The target is the anti-sigma F factor antagonist from a Syntrophomonadaceae bacterium, possibly one domain of a longer protein: MHVEIEAIRDTLMARIKGEIDLATADELREIIDGRLKNKGYKAVILELSGVSFIDSSGLGFILGRYKKIKGQGGMMYIVGARPSVSRLLEVSGITKLIPVYASEHEVIQR

The binder is a nanobody, the single variable domain of a heavy-chain-only antibody, and it starts here: QVQLVETGGGLVQPGGSLRLSCTASGFTVSDYYMTWYRQAPGKQRELVAVISDEDGSATYTDSVRGRFTISRDNTKNMVYLQMNSLKPEDTAVYYCNVLGSTSWGQGTQVTVSS

Residues are numbered sequentially along each chain, not by an antibody scheme. The structures come from a model, and the effects on binding are predictions scored from those modelled interfaces; nothing here is measured.

The site on the target has a greasy center formed by Leu59, Leu63 and Leu97. Small residues surround it: Ser56, Gly60, Gly64, Ser92 and Gly93. Around these lie basic side chains, namely Arg29, Arg65, Lys67 and Lys96.

In the starting design, the binder's Tyr33 (CDR1) hydrogen-bonds to the backbone of the target's Gly60 and packs against Gly60 and Leu63. Glu54 (CDR2) forms salt bridges with Arg29 and Arg65. Leu99 (CDR3) reaches Leu59 and Leu63, while Val50, Thr59 and the framework residue Leu47 add contacts with the target's leucines. Tyr37, also framework, hydrogen-bonds to the backbone of Ser92.

Each design below changes one binder residue in the current lead, which at first is the starting design. Try to guess each result before reading on.

## Design 1: isoleucine in place of Leu99

Leu99 sits in CDR3. Its side chain packs on the target's Leu59 and Leu63, and its backbone hydrogen-bonds to Ser56. The mutation keeps the residue greasy but moves the branch point closer to the backbone.

The entry for isoleucine in place of Leu99 lists its predicted effect on binding as favorable, and this design becomes the current lead. Ile99 still packs on Leu59 and Leu63, though the hydrogen bond to Ser56 is no longer seen. The contacts alone don't explain the gain; a better fit of the branched side chain is one possibility.

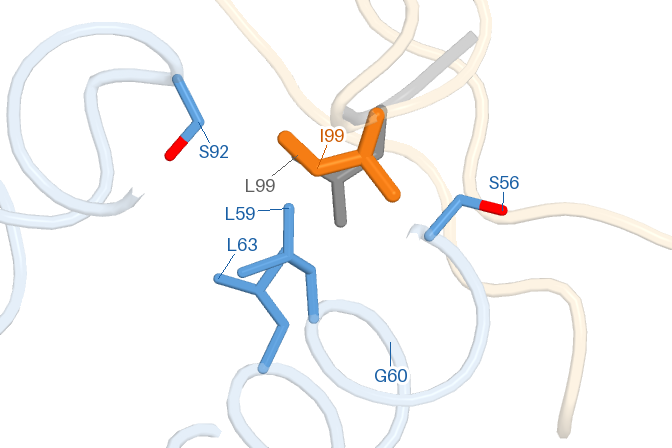
Isoleucine in place of Leu99, old side chain gray and new one orange, near the target's Ser56, Leu59, Gly60, Leu63 and Ser92 in blue. Throughout, dashed lines are the polar contacts of just the one model drawn; the text goes by what most predictions agree on, which may be fewer bonds.

## Design 2: valine in place of Gly100

Gly100, next along CDR3, has no side chain and only grazes the target's Leu59. The mutation adds a small, greasy, branched one.

Predicted binding verdict, valine in place of Gly100 in the binder: worsened, and by a wide margin. The current lead stays. Val100 does gain contacts, with Leu59, Leu88 and Ser92, but the binder's Leu47 loses its packing on Leu97. The added bulk probably costs more in fit than the new contacts return.

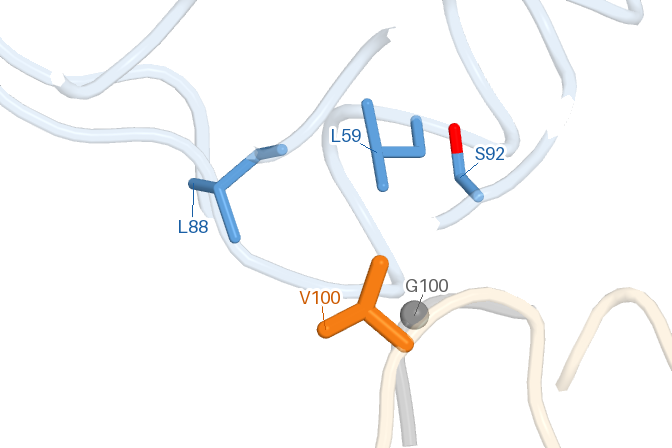
Valine in place of Gly100, with the target's Leu59, Leu88 and Ser92.

## Design 3: isoleucine in place of Ala58

Ala58 is in CDR2. Its backbone hydrogen-bonds to the target's Lys67, while its small side chain makes no listed contact. The mutation puts a much larger greasy group there.

The isoleucine variant is likely to bind the target far less avidly than the current lead, which is retained. The backbone hydrogen bond to Lys67 survives and no other contact changes, so the contacts don't account for the size of this predicted loss.

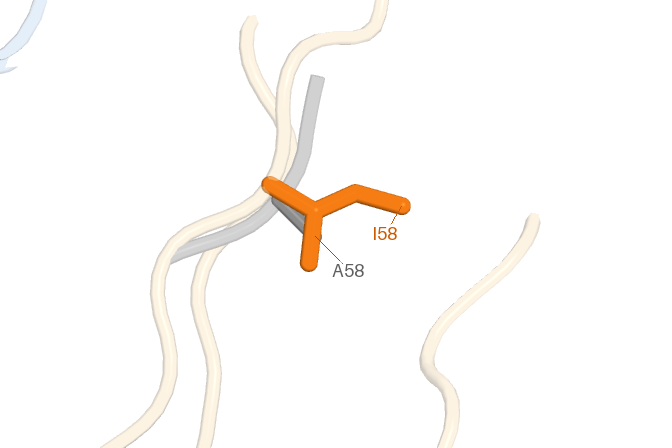
Isoleucine in place of Ala58; no target residue is close enough to be drawn.

## Design 4: aspartate in place of Ser57

Ser57, also in CDR2, lies at the edge of the interface, just touching the target's Lys67. The mutation places a negative charge beside that positive one.

The entry for aspartate in place of Ser57 lists its predicted effect on binding as unfavorable, so the lead is unchanged. Asp57 touches Lys67 as lightly as the serine did, and no salt bridge appears. Opposite charges nearby are evidently not enough here, and the contacts don't show why the design does worse rather than merely no better.

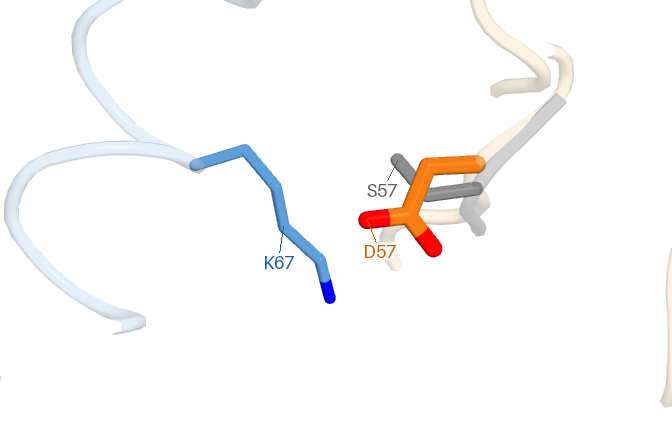
Aspartate in place of Ser57, beside the target's Lys67.

## Design 5: glutamine in place of Tyr33

In the current lead, the side chain of Tyr33 hydrogen-bonds to the backbone of the target's Gly60 and Gly64, and it packs on both glycines and Leu63. Glutamine can still hydrogen-bond but has no aromatic ring.

Predicted binding verdict, glutamine in place of Tyr33 in the binder: worsened, heavily. The mutation is not kept. Gln33 holds its hydrogen bond to Gly60 and packs there, but its contacts with Leu63 and Gly64 are gone. The likely reason is the loss of the broad aromatic surface.

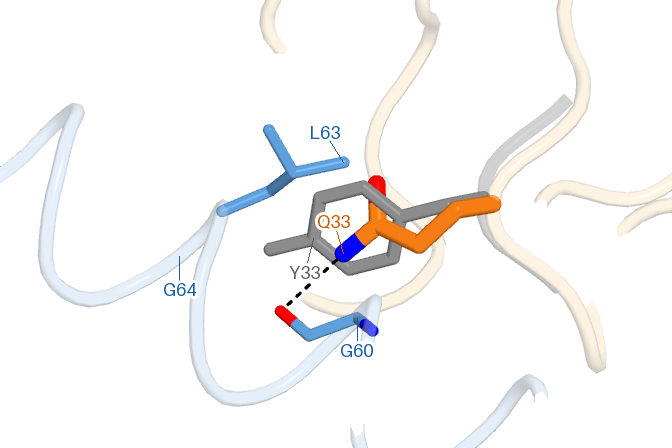
Glutamine in place of Tyr33, near the target's Gly60, Leu63 and Gly64.

## Design 6: phenylalanine in place of Ile99

Ile99, now in the lead, packs on the target's Leu59 and Leu63. The mutation keeps the position greasy while making it larger and aromatic.

The phenylalanine variant is likely to bind the target less avidly than the current lead, which stays in place. Phe99 contacts more of the target, adding Ser92, Ile94 and a backbone hydrogen bond to Ser56. Elsewhere, the binder's Thr59 gains packing on Leu63 but Leu47 loses Leu97. The ring may simply be too large to fit without disturbing its surroundings.

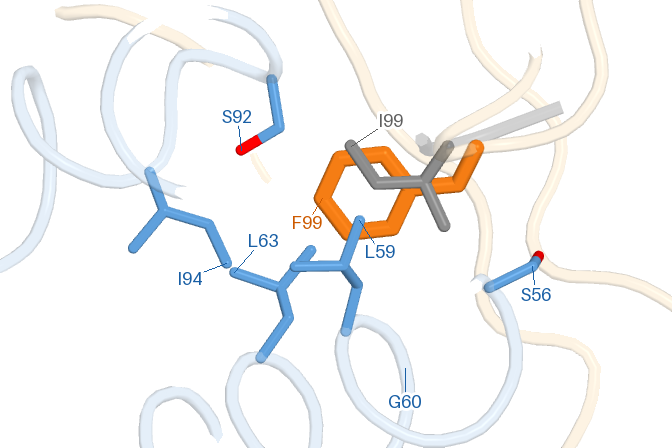
Phenylalanine in place of Ile99, with the target's Ser56, Leu59, Gly60, Leu63, Ser92 and Ile94.

## Design 7: tryptophan in place of Ala58

This mutation returns to Ala58, whose backbone hydrogen-bonds to the target's Lys67, and installs the largest natural side chain.

The entry for tryptophan in place of Ala58 lists its predicted effect on binding as unfavorable, and the lead carries on unchanged. Trp58 packs on Leu63, Gly64 and Lys67, but the modelled binder shifts on the target. Tyr33 loses its packing on Leu63, and Leu47 trades Gly93 and Leu97 for Leu63. The big ring system seems to make room for itself at the expense of existing contacts.

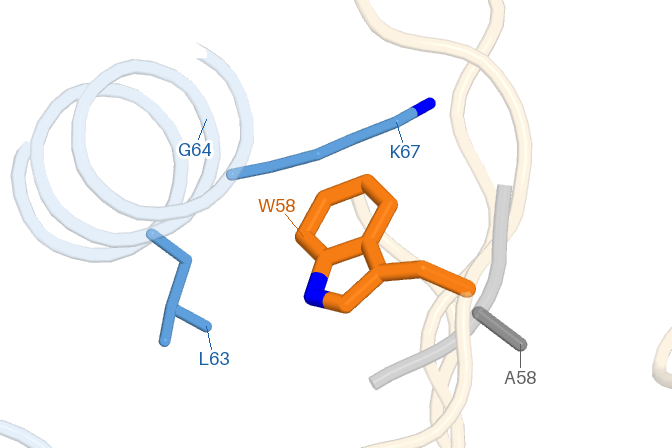
Tryptophan in place of Ala58, with the target's Leu63, Gly64 and Lys67.

## Design 8: arginine in place of Tyr33

Tyr33 again: its side chain hydrogen-bonds to the backbone of the target's Gly60 and Gly64 and packs beside Leu63. The mutation swaps the ring for a long, positively charged chain.

Predicted binding verdict, arginine in place of Tyr33 in the binder: worsened, by a large amount. The lead is kept. The model now places the binder differently, and Arg33 only skims Leu63, Ser92, Gly93 and Leu97. Losing the aromatic ring probably matters here too, and a positive charge has little to gain beside greasy residues.

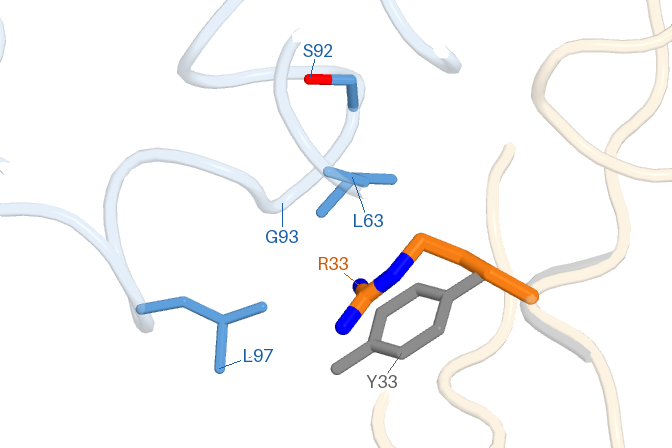
Arginine in place of Tyr33, the old binder laid onto the new pose, near the target's Leu63, Ser92, Gly93 and Leu97.

## Design 9: tyrosine in place of Ile99

Ile99 packs on the target's Leu59 and Leu63. Tyrosine is about as large as phenylalanine, with a polar hydroxyl added.

The tyrosine variant is likely to bind the target far less avidly than the current lead, so it is set aside. Its contacts look rich: packing on Leu59, Leu63, Ser92 and Ile94, plus hydrogen bonds to Ser56 and Ser92. Leu47 again loses Leu97. Size and added polarity together probably suit this greasy spot poorly.

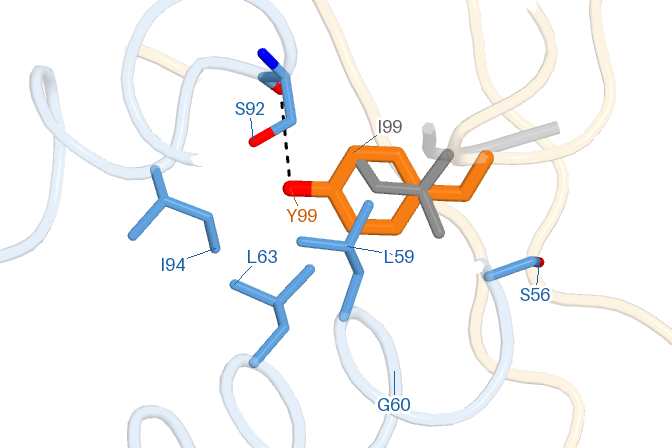
Tyrosine in place of Ile99, with the target's Ser56, Leu59, Gly60, Leu63, Ser92 and Ile94.

## Design 10: arginine in place of Thr59

Thr59, in CDR2, packs on the target's Leu97. The mutation exchanges a small, uncharged side chain for a long, positive one.

The entry for arginine in place of Thr59 lists its predicted effect on binding as strongly unfavorable, and the lead remains. The model can't settle on a reliable placement for this binder, so no new contacts can be read from it. Repulsion from the target's nearby lysines is a plausible cause.

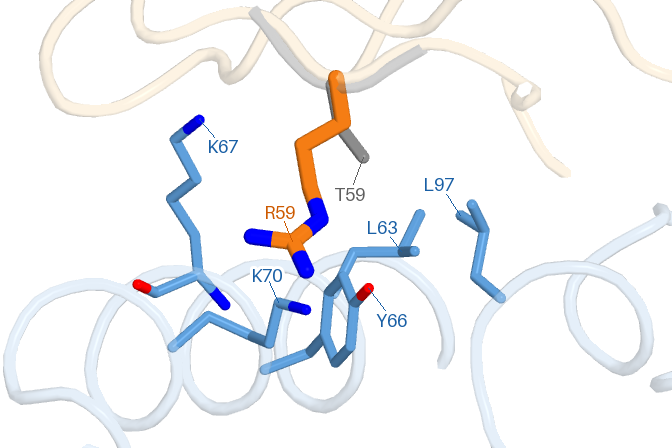
Arginine in place of Thr59, laid onto the earlier design's pose, near the target's Leu63, Tyr66, Lys67, Lys70 and Leu97.

## Design 11: threonine in place of Ile99

Ile99 still packs on the target's Leu59 and Leu63. Threonine is also branched, but it is smaller and carries a hydroxyl.

Predicted binding verdict, threonine in place of Ile99 in the binder: worsened, severely. The mutation is dropped. Thr99 touches the same two leucines, so the contact list hides the difference. The likely reason is that a smaller, more polar side chain gives less greasy surface to bury against them.

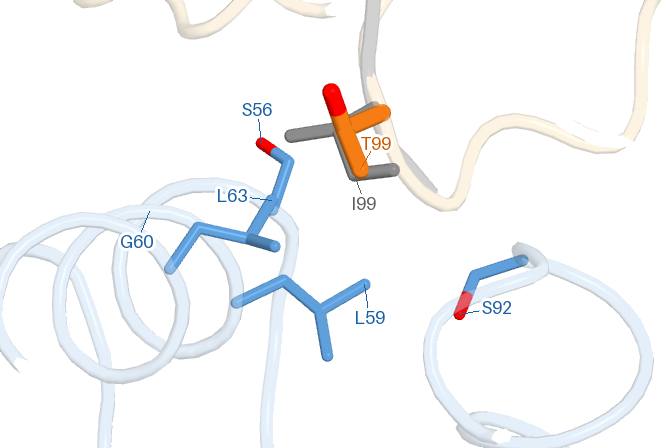
Threonine in place of Ile99, with the target's Ser56, Leu59, Gly60, Leu63 and Ser92.

## Design 12: tyrosine in place of Val98

Val98, in CDR3, barely reaches the target's Ser56. The mutation offers a much larger aromatic side chain at that edge.

The tyrosine variant is likely to bind the target more avidly than the current lead, and it takes over as the lead. Tyr98 packs on Ser56, as does the neighboring Tyr32. Ile99 adds packing on Ser92, and the binder's Glu46 forms a salt bridge with Lys96. A larger aromatic surface at the edge probably helps, though the model can't say how much each new contact contributes.

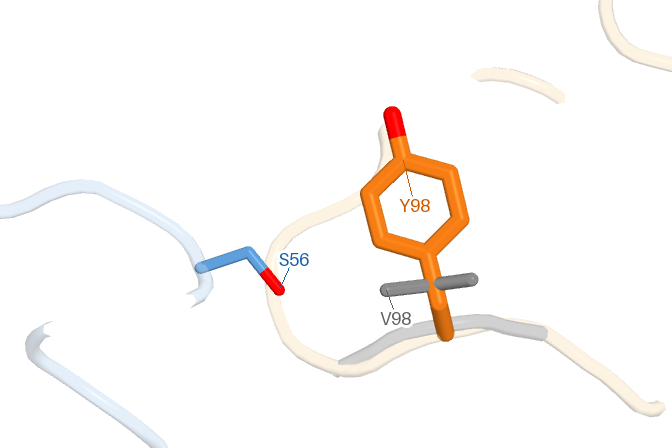
Tyrosine in place of Val98, beside the target's Ser56.

## Design 13: glutamine in place of Tyr33

This mutation was seen earlier, but it now sits in the new lead. There, Tyr33 hydrogen-bonds to the backbone of the target's Gly60 and packs on Gly60 and Leu63.

The entry for glutamine in place of Tyr33 lists its predicted effect on binding as strongly unfavorable, and the lead holds. Gln33 keeps every one of those listed contacts, and Ile99 even gains Ile94. The contacts therefore don't explain the drop, though the missing aromatic ring remains the natural suspect.

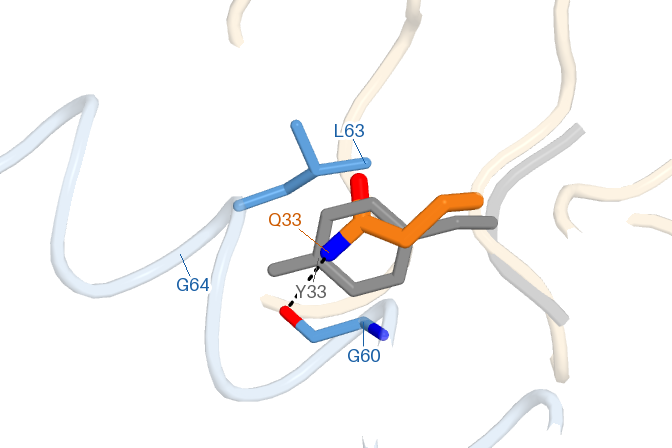
Glutamine in place of Tyr33 in the later lead, near the target's Gly60, Leu63 and Gly64.

## Design 14: tyrosine in place of Gly100

Gly100 still does little more than brush the target's Leu59. The mutation gives it a large aromatic side chain.

Predicted binding verdict, tyrosine in place of Gly100 in the binder: worsened, again by a wide margin. The lead is untouched. Tyr100 packs on Leu59, Leu88 and Val91, but Tyr32 loses Ser56 and Glu46 loses its salt bridge with Lys96. Bulk at this position appears to displace useful neighbors.

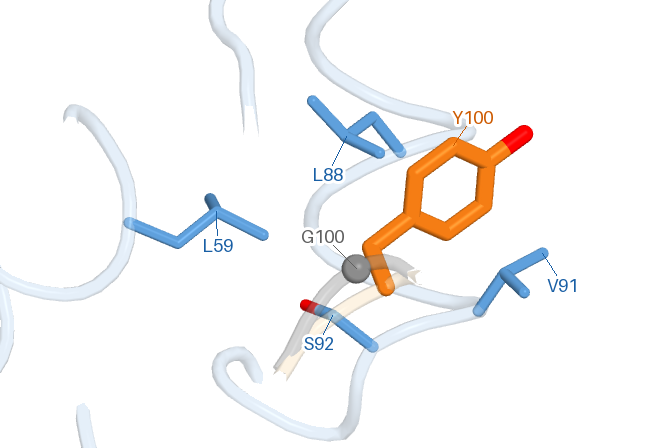
Tyrosine in place of Gly100, with the target's Leu59, Leu88, Val91 and Ser92.

## Design 15: glutamate in place of Tyr33

Tyr33 hydrogen-bonds to the backbone of the target's Gly60 and packs on Gly60 and Leu63. The mutation brings a negative charge and removes the ring.

The glutamate variant is likely to bind the target far less avidly than the current lead, which stays. The model finds no dependable placement, so the new contacts are unknown. A charged group in place of an aromatic one is a poor match for Leu63, which may be the reason.

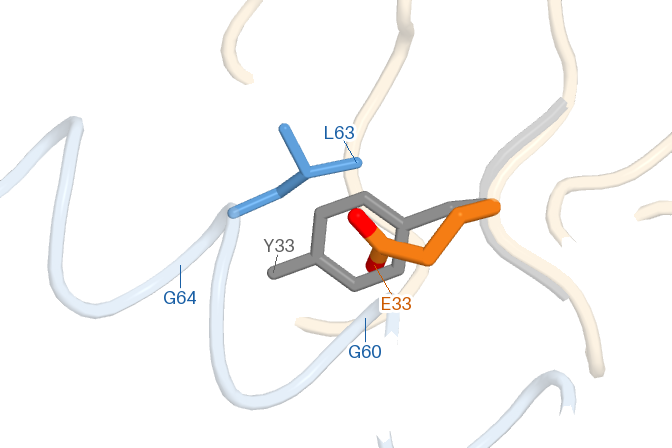
Glutamate in place of Tyr33, laid onto the earlier design's pose, near the target's Gly60, Leu63 and Gly64.

## Design 16: valine in place of Ile99

In the current lead, Ile99 packs on the target's Leu59, Leu63 and Ser92, and its backbone hydrogen-bonds to Ser56. Valine has the same branched shape, one carbon shorter.

The entry for valine in place of Ile99 lists its predicted effect on binding as unfavorable, and isoleucine remains. Val99 keeps the hydrogen bond and both leucines but loses Ser92, while Leu47 loses Leu97. The smaller side chain probably fills the space less well.

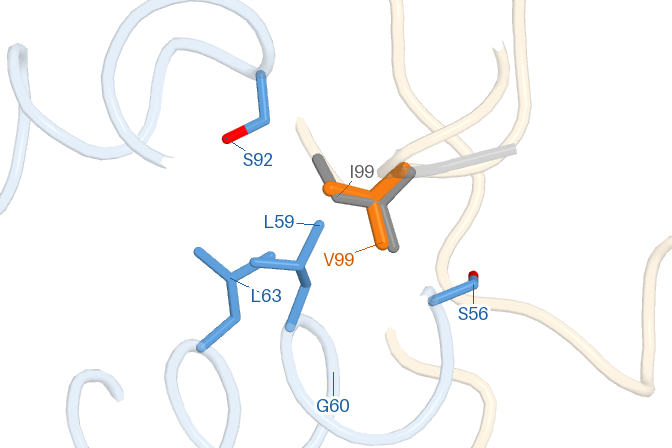
Valine in place of Ile99, with the target's Ser56, Leu59, Gly60, Leu63 and Ser92.

## Design 17: alanine in place of Gly100

Gly100 lightly touches the target's Leu59. Alanine is the smallest possible step up, adding a single methyl group.

Predicted binding verdict, alanine in place of Gly100 in the binder: worsened. Glycine stays in the lead. Ala100 packs on Ser56, but Ile99 loses its backbone hydrogen bond to that same serine, and Glu46 loses its salt bridge with Lys96. Even a methyl group seems to disturb this tight stretch.

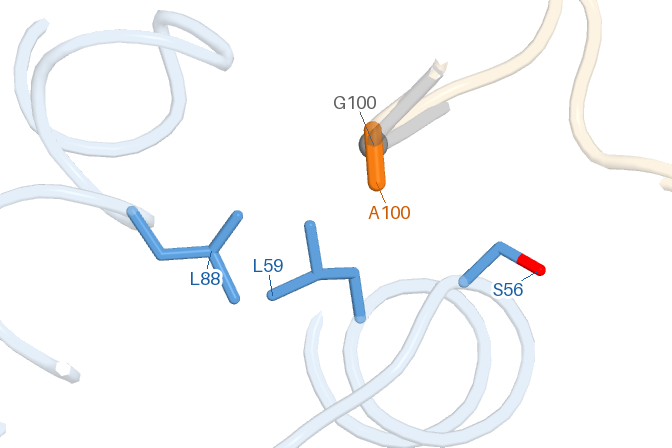
Alanine in place of Gly100, with the target's Ser56, Leu59 and Leu88.

## Design 18: tyrosine in place of Glu54

Glu54, in CDR2, forms salt bridges with the target's Arg29 and Arg65 and also packs on Arg29. The mutation trades its negative charge for an aromatic ring.

The tyrosine variant is likely to bind the target far less avidly than the current lead, so it goes no further. Tyr54 still packs on Arg29, but both salt bridges are gone. Losing a negative charge that faces two arginines is the probable cause.

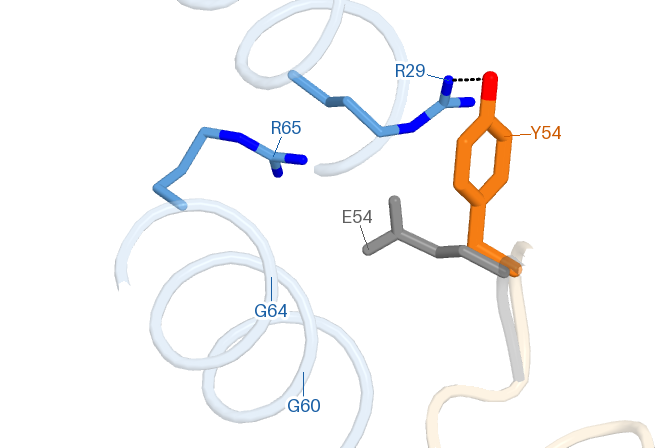
Tyrosine in place of Glu54, near the target's Arg29, Gly60, Gly64 and Arg65.

## Design 19: arginine in place of Tyr32

Tyr32, in CDR1, packs on the target's Ser56. The mutation replaces its ring with a long, positively charged chain.

The entry for arginine in place of Tyr32 lists its predicted effect on binding as null, and with no gain to justify a change, the lead keeps its tyrosine. Arg32 only just touches Ser56. The tyrosine's contact there probably contributes little.

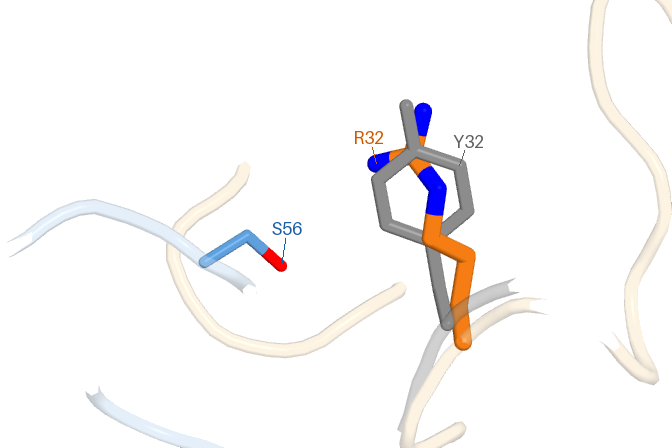
Arginine in place of Tyr32, beside the target's Ser56.

## The final design

The best design overall is the one that added tyrosine at position 98 to isoleucine at position 99. It is predicted to bind far better than the starting design, and its modelled interface is a confident one: QVQLVETGGGLVQPGGSLRLSCTASGFTVSDYYMTWYRQAPGKQRELVAVISDEDGSATYTDSVRGRFTISRDNTKNMVYLQMNSLKPEDTAVYYCNYIGSTSWGQGTQVTVSS

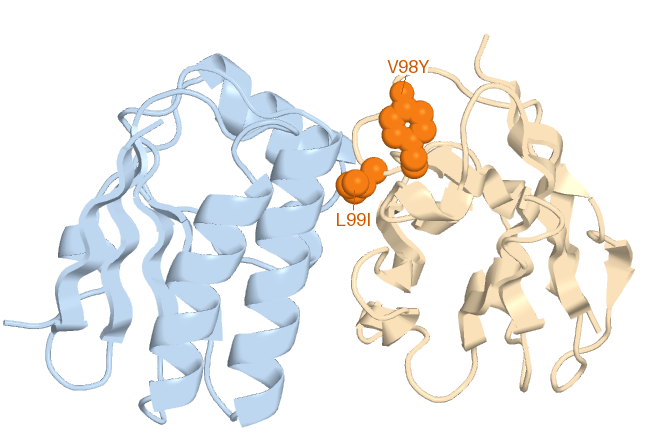
The whole final complex, target pale blue and binder pale orange, with the side chains that differ from the start, Tyr98 and Ile99, as orange spheres.

## What this target wants from a binder

The predictions favor a greasy, mid-sized, branched side chain at binder position 99, against the target's Leu59 and Leu63. Isoleucine does better than leucine, valine or phenylalanine, and the hydroxyl-bearing threonine and tyrosine fare worst.

Position 33 favors tyrosine, beside Gly60 and Leu63. Glutamine, arginine and glutamate all bring large predicted losses, but since phenylalanine is untried, the roles of ring and hydroxyl can't be separated. Position 54 favors a negative charge facing Arg29 and Arg65. At position 98, tyrosine is preferred to valine, though no other aromatic has been tested there.

Some positions favor restraint. Glycine at 100 does better than alanine, valine or tyrosine, even where these add contacts. Alanine at 58 does better than isoleucine or tryptophan, serine at 57 better than aspartate, and threonine at 59 better than arginine. Position 32 looks more tolerant, at least of arginine.

The broader lesson is that a new contact is not automatically a gain. The predictions favor filling the greasy center snugly, matching the arginines with negative charge, and avoiding bulk or charge where the binder already fits closely. Whether the final design truly binds is a question for experiment.